Antibody replacements against an LprI family protein

The surface our antibody covers is a helical face of a lysozyme inhibitor LprI family protein from Verrucomicrobiaceae, where charged side chains mingle with hydrophobic ones. A model predicts every structure here and judges each variant's interface, so neither contacts nor outcomes are measured.

The target: MSIRPLFFSTLLLAGTIAPSSAQTQQEMNAEAVAAFTKADKELNEVYAKVLDVLDDEAKEKLKRSQRAWVLFRDSEADFRADAEARGGSMWPLVHEGIRASLTQERVKALKQYLIEDKEK

The starting Fv: VH: QVQLQESGPELVKPGASVKISCKASGYIITDYMMSWVKQSNGKSLEWIGIIWAELDYINYNQKFKGKATLTVDQASSTAYMQLNSLTSEDSAVYYCVRYEIIYRVFDYWGQGTTLTVSS VL: DIVLTQSPSSIYASLGERVTLTCKASQDVGIYINWFQQKPGKSPKTLIYRADELADGVPSRFSGGGSGQDYSLTISSLEFEDIGIYYCLQAHIIPFTFGGGTRLEIK

The predicted pose of the binder on its target:
Amino acid sequence: MSIRPLFFSTLLLAGTIAPSSAQTQQEMNAEAVAAFTKADKELNEVYAKVLDVLDDEAKEKLKRSQRAWVLFRDSEADFRADAEARGGSMWPLVHEGIRASLTQERVKALKQYLIEDKEK
Amino acid sequence: QVQLQESGPELVKPGASVKISCKASGYIITDYMMSWVKQSNGKSLEWIGIIWAELDYINYNQKFKGKATLTVDQASSTAYMQLNSLTSEDSAVYYCVRYEIIYRVFDYWGQGTTLTVSS
Amino acid sequence: DIVLTQSPSSIYASLGERVTLTCKASQDVGIYINWFQQKPGKSPKTLIYRADELADGVPSRFSGGGSGQDYSLTISSLEFEDIGIYYCLQAHIIPFTFGGGTRLEIK
């Protein structure tokens, strides 16, 4: 069971060609950490750009929101990973996947503040 | 300017308790997490725990559960760490340090509080 | 707990030399390494965060790098004021953990 779980055989999406292959748990965990790290780097880049276009009052509100959001993201990932895989070998993979997904959603949300109002 | 001013040195007997203070200025103390760090023998560093009182969030290093209690008083802009059941192994320099969760950085350190536990 | 192993434990170098310190983590820490300096008799001062970001007010002769489990701090040209102990810290995975330090002295 732990060698190659079938639910992790990924059918990749249109636009990419990825052969189905066996991966170790260590390799899957490393890929998940890399995906989160990439999303987190993009988040910090977008966050900095949004700060640059805000006035001082709005900057302080965004800073507080972002600190609370980062705590939420990591706490939510802890909770959901425990609910699925507490104490199991899959916990790190699930945890990092949730963090990456939530971070990608936050990137999209913050990018809205870099777009001119569509109703103008 | 951000500053963290800790209380002065403490000399206490084994079995006692001590409460170390960390007064924050230059920012709103409840906007950031405050962490505490033990430095033994002038070199060895250990993370004790972290508190964000506005969100009712506290997390301790398991090694220090029951030993340390973290609180924040917003009105005085002061974080506190209480250490219980002191032994000579608790003799160290204790730092408060602000944690910026966005960048995961300890960005401002207090000057340290020297605790000596001696009979 | 994540173990951070710093090397070397001590460096004796001449003014103007390039100095590199290393920090090896027992597992991937996702670039969330801080480096801080503690000068004799002083409190710590953070130099680097997220492996390679320079903290405000830190001279540009300091730089950081690395990823995964392997990180480094470089001083491009050693100055007298750089004497002290340098620590790495992973501030990503609780419990947060510190390296043992590298003592830097000038010949």

Numbering is sequential along each chain, and residues without a VH or VL label are the target's. Initially, VH lies across Arg64, Arg67 and Leu71, while VL covers Val33, Phe36 and Thr37. Each trial modifies the incumbent, the best design so far, and is compared with it.

We begin with VH D31F and VH Y103D, and predicted affinity is much lower. VH Phe31 still touches Arg64 but cannot form the aspartate's salt bridge, and VH Asp103 gives up the tyrosine's contact with Asn44. VH Glu100 also loses its bridge to Arg67.

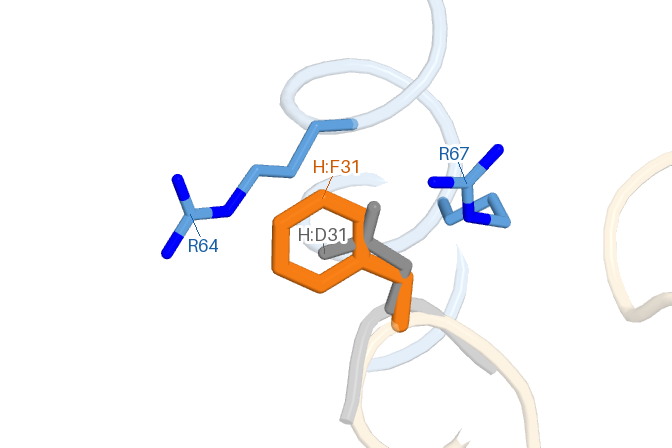
VH D31F beside Arg64 and Arg67, with the old side chain gray, the new one orange and target residues blue. These views use one predicted model apiece and draw its polar contacts as dashes; the text goes by what most predictions agree on, which may be fewer bonds.

Pairing VH D31E with VH M33Y is computed to be strongly unfavorable. The original residues met Arg64 and Arg67, and Leu71, respectively, but the variant cannot be placed reliably. Glutamate preserves the charge, so we might suspect the bulkier tyrosine, without being able to confirm it.

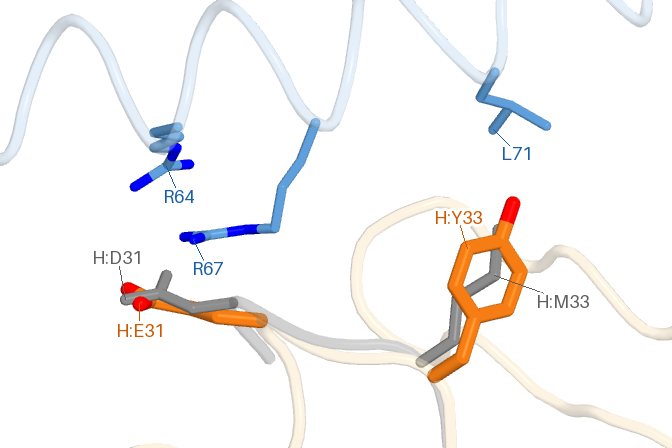
VH D31E and VH M33Y with Arg64, Arg67 and Leu71.

With VH W52F, VL G30R and VL R50M, the modelled interface deteriorates. VL Arg30 gains a salt bridge to Glu96 but sits near the like-charged Arg99. VH Phe52 keeps Arg67 while losing Ala68 and Leu71, and VL Met50 only grazes Asn44. The losses may outweigh the new bridge.

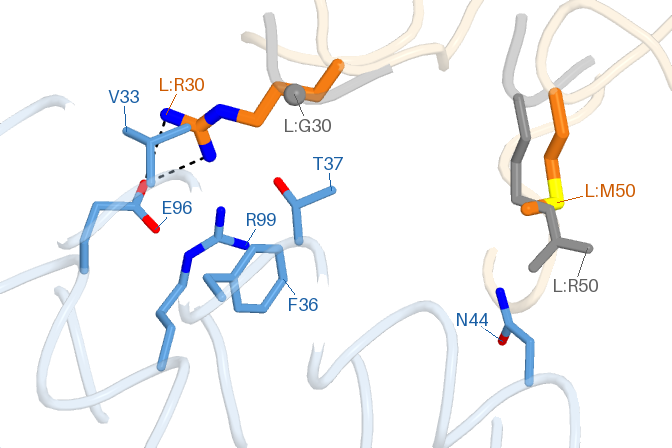
VL G30R and VL R50M near Val33, Asn44, Glu96 and Arg99.

Next come VH D31E and VH W52Y, and the predicted effect is positive. Longer than aspartate, VH Glu31 forms salt bridges with Arg67 as well as Arg64, although VH Glu100 lets go of Arg67. VH Tyr52 retains Arg67 and Leu71, and VH Leu55 takes over at Ala68. The two share the credit and enter the incumbent.

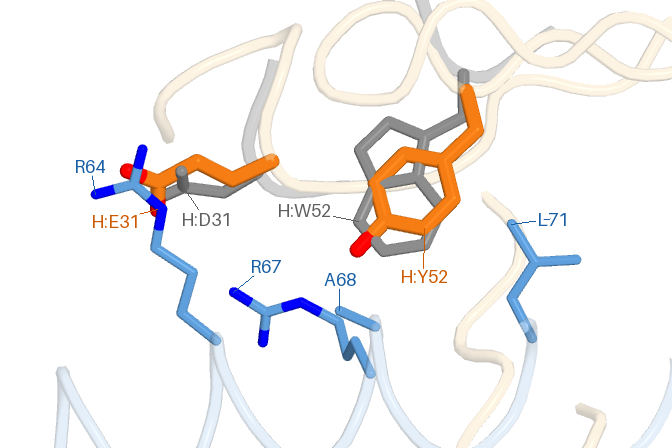
VH W52Y and VH D31E with Arg64, Arg67, Ala68 and Leu71.

The variant carrying VH L55P and VH R104P is expected to be a weaker binder. The leucine's contact with Ala68 disappears, as do the arginine's salt bridges to Asp40 and Asp74. Neither proline engages the target steadily, and both may constrain their loops.

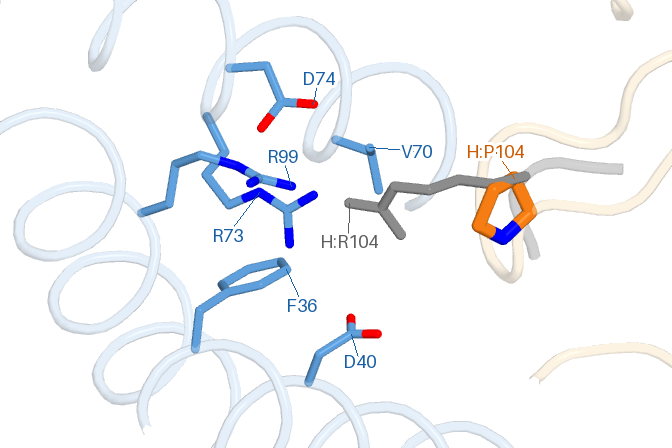
VH R104P near Asp40, Arg73, Asp74 and Arg99.

For VH I101L with VH Y103K, predicted affinity is far lower. VH Leu101 keeps Val70 and Leu71 but misses Arg67, suggesting that isoleucine's branching matters. VH Lys103 leaves Asn44, and contacts around Arg67 rearrange, with VH Tyr32 losing its hold.

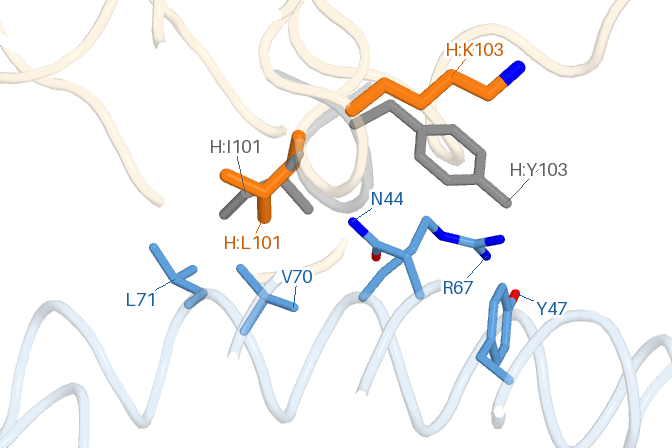
VH I101L and VH Y103K with Asn44, Arg67, Val70 and Leu71.

Combining VH E31D, VH Y52N and VH I101F has a large negative predicted effect. All the outgoing residues touched Arg67, so this alters its surroundings from several sides. No trustworthy arrangement emerges, leaving the individual contributions unknown.

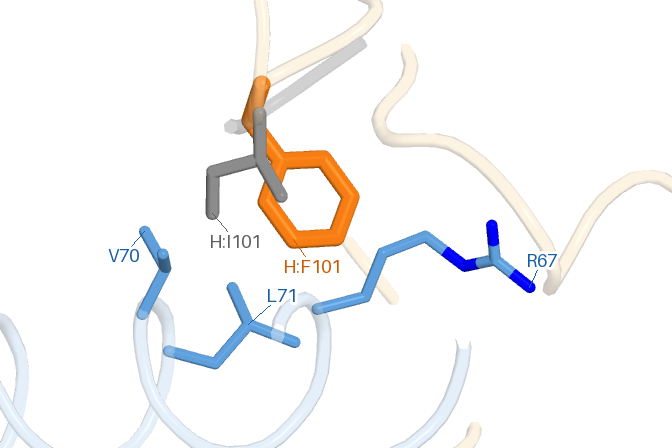
VH I101F beside Arg67, Val70 and Leu71.

VH E54T together with VH I102E is computed to be highly unfavorable. Threonine removes the charge that paired with Arg64, and glutamate puts one where isoleucine nestled against Tyr47, Gln66 and Arg67. Burying a carboxylate could be costly, but the complex is too uncertain to tell.

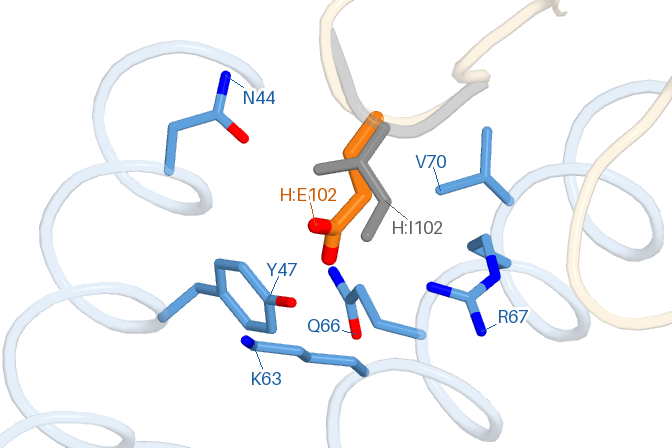
VH I102E, overlaid on the earlier design's pose, near Tyr47, Gln66 and Arg67.

With VH Y103G and VL D28W, the modelled interface deteriorates sharply. The tryptophan adds Ala30 to the aspartate's contact with Val33, while glycine leaves no side chain to meet Asn44. Extra contact at the edge seems not to compensate for a stripped, perhaps more flexible, loop.

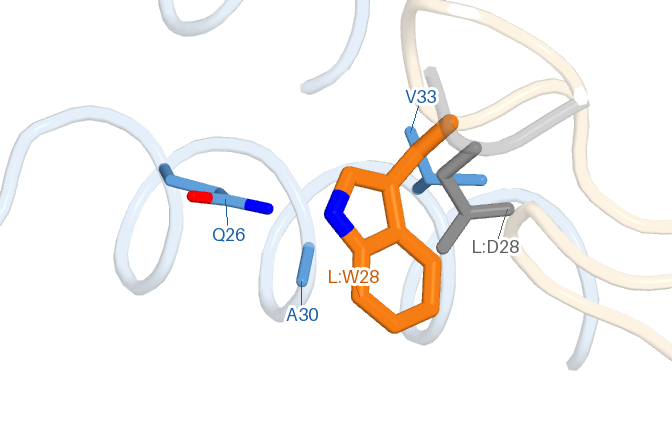
VL D28W with Gln26, Ala30 and Val33.

Now we try VH E31D, VH Y32F and VH Y52W, and predicted affinity is lower. This amounts to the starting design minus the hydroxyl of VH Tyr32. Phenylalanine still leans against Arg67 but cannot hydrogen-bond to it. VH Asp31 loses the glutamate's salt bridges, while VH Trp52 recovers Ala68.

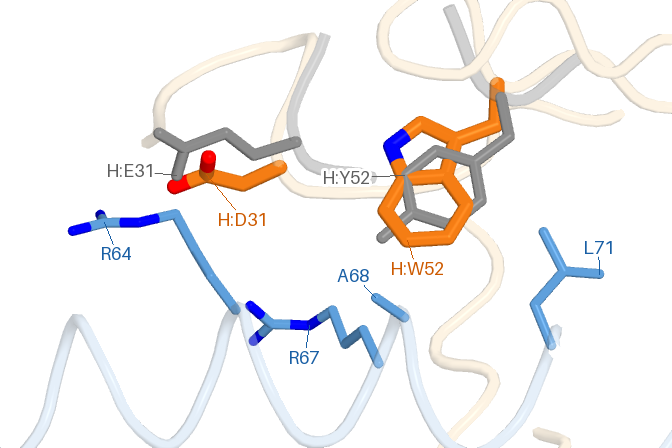
VH Y52W and VH E31D with Arg64, Arg67, Ala68 and Leu71.

VH Y32D plus VH Y57H is expected to give a much weaker binder. Despite its complementary charge, VH Asp32 hardly reaches Arg67, which the tyrosine both covered and hydrogen-bonded. VH His57 stays against Leu71, though with a smaller, more polar ring.

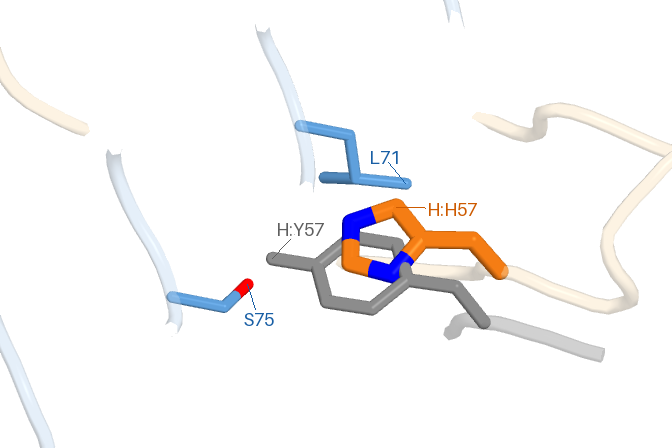
VH Y57H beside Leu71 and Ser75.

When we introduce VH Y57F, VH R104Y and VL A55V, the modelled interface improves. VH Arg104 paired with acidic residues but lay close to Arg73 and Arg99. Neutral tyrosine hydrogen-bonds to both of those and to Asp74, plausibly relieving repulsion. VH Phe57 keeps Leu71, and VL Val55 makes no lasting contact. Their effects cannot be separated, and all three join the incumbent.

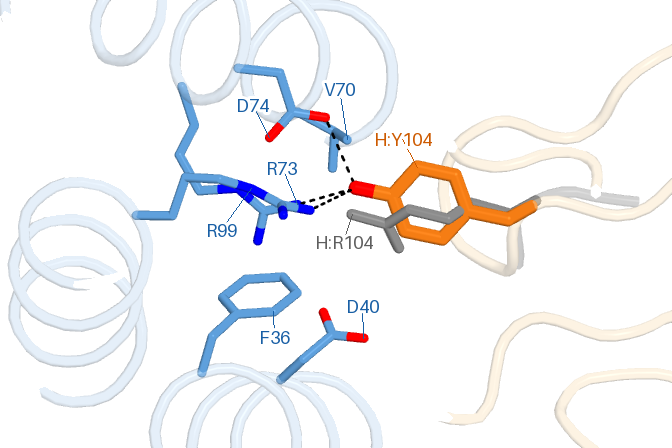
VH R104Y among Asp40, Arg73, Asp74 and Arg99.

The predicted effect of VH E54Y with VH Y104W is negative. VH Tyr54 still touches Arg64, without the salt bridge. VH Trp104 rests against Phe36 but forfeits the hydrogen bonds to Arg73, Asp74 and Arg99. Aromatic bulk appears to be a poor substitute for these polar links.

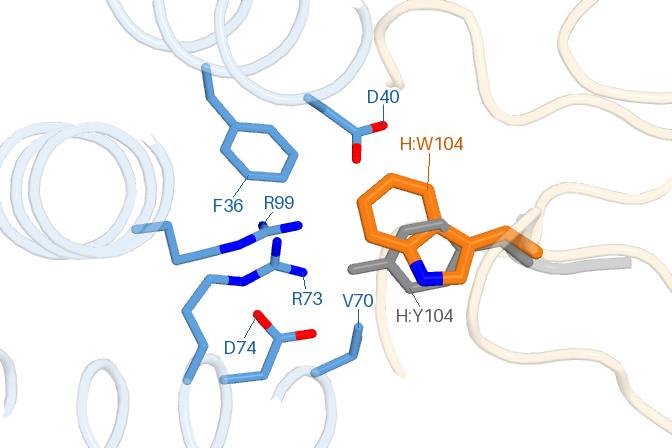
VH Y104W near Phe36, Arg73, Asp74 and Arg99.

Together, VH E31W, VH I101Y and VH Y103Q are computed to be very unfavorable. There are new hydrogen bonds, from VH Tyr101 to Asp74 and from VH Gln103 to Asn44. Yet Arg67 loses the isoleucine's packing and its salt bridges to VH Glu31 and VH Glu100, which may matter more.

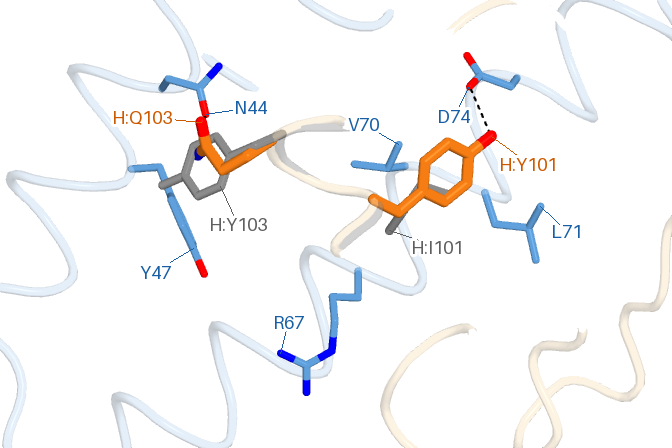
VH I101Y and VH Y103Q with Asn44, Arg67, Val70, Leu71 and Asp74.

With VH M33P and VL F96L, predicted affinity is higher. Proline gives up the methionine's contact with Leu71, and VL position 96 has no steady partner before or after. VH Leu55 now reaches Leu71 and VH Tyr52 settles against Arg67, while VH Glu100 withdraws from it. The contacts do not clearly explain the gain, which may be indirect. Both replacements are carried forward.

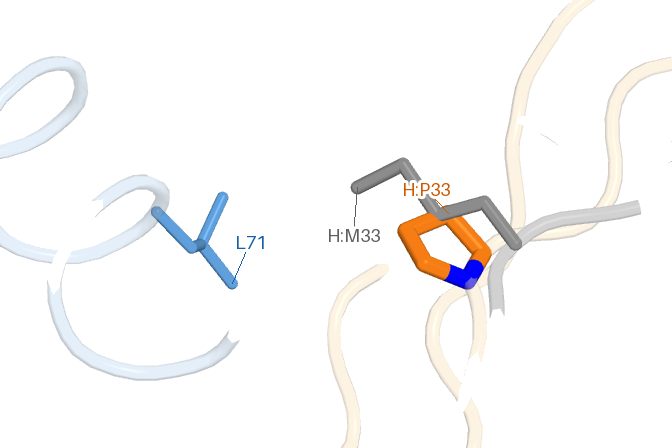
VH M33P beside Leu71.

VH I101H with VL G30I is expected to yield a far weaker binder. Histidine brings a polar ring to the site lined by Arg67, Val70 and Leu71, and isoleucine adds bulk where glycine skimmed Val33 and Thr37. Without a dependable pose, the cause stays open.

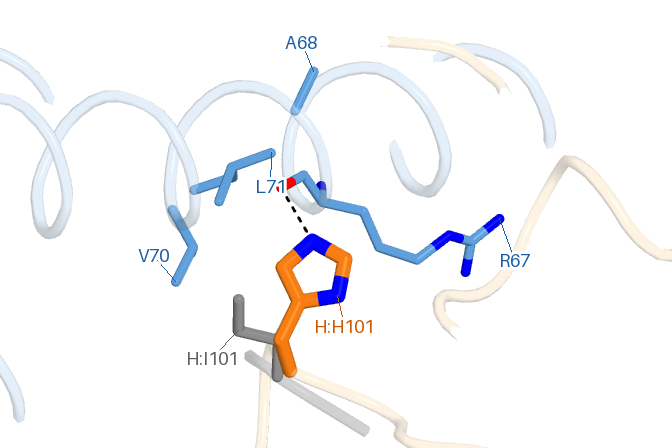
VH I101H with Arg67, Ala68, Val70 and Leu71.

The best design overall carries VH D31E, M33P, W52Y, Y57F and R104Y, with VL A55V and F96L. Its interface is confidently modelled, and it is expected to be a much stronger binder than the start.

Its sequence: VH: QVQLQESGPELVKPGASVKISCKASGYIITEYPMSWVKQSNGKSLEWIGIIYAELDFINYNQKFKGKATLTVDQASSTAYMQLNSLTSEDSAVYYCVRYEIIYYVFDYWGQGTTLTVSS VL: DIVLTQSPSSIYASLGERVTLTCKASQDVGIYINWFQQKPGKSPKTLIYRADELVDGVPSRFSGGGSGQDYSLTISSLEFEDIGIYYCLQAHIIPLTFGGGTRLEIK

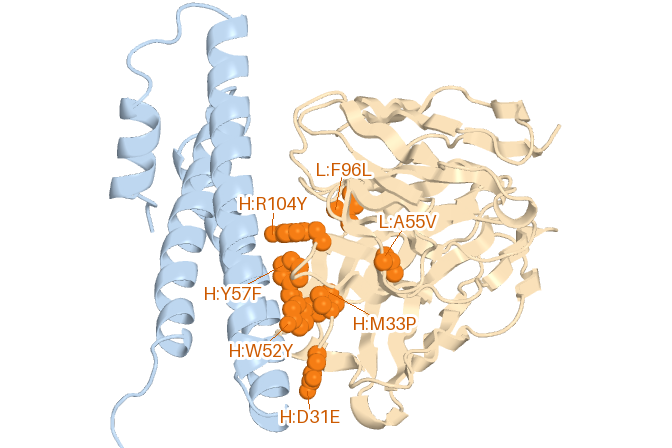
The final complex, with the target pale blue, the binder pale orange and side chains that differ from the start as orange spheres.

So what does this target want? Replacements always came in groups, so these preferences are inferences. The predictions favor surrounding Arg64 and Arg67 with glutamates at VH 31 and 54 and tyrosines at VH 32 and 52. They favor hydrophobic cover for Ala68, Val70 and Leu71, from VH Leu55, Phe57 and Ile101, with VH Ile102 against Tyr47. VH Tyr103 suits Asn44, and the mixed charges of Arg73, Asp74 and Arg99 seem to prefer a neutral hydrogen-bonding partner, VH Tyr104. At the other side, VL Tyr32 holds Phe36 and Asp40.

The predictions argue against replacing the VH isoleucines at 101 and 102 or tyrosines at 32 and 103, and against trading the acids at VH 31 and 54 for aromatics. Above all, they discourage gaining contacts elsewhere at the expense of those around Arg67.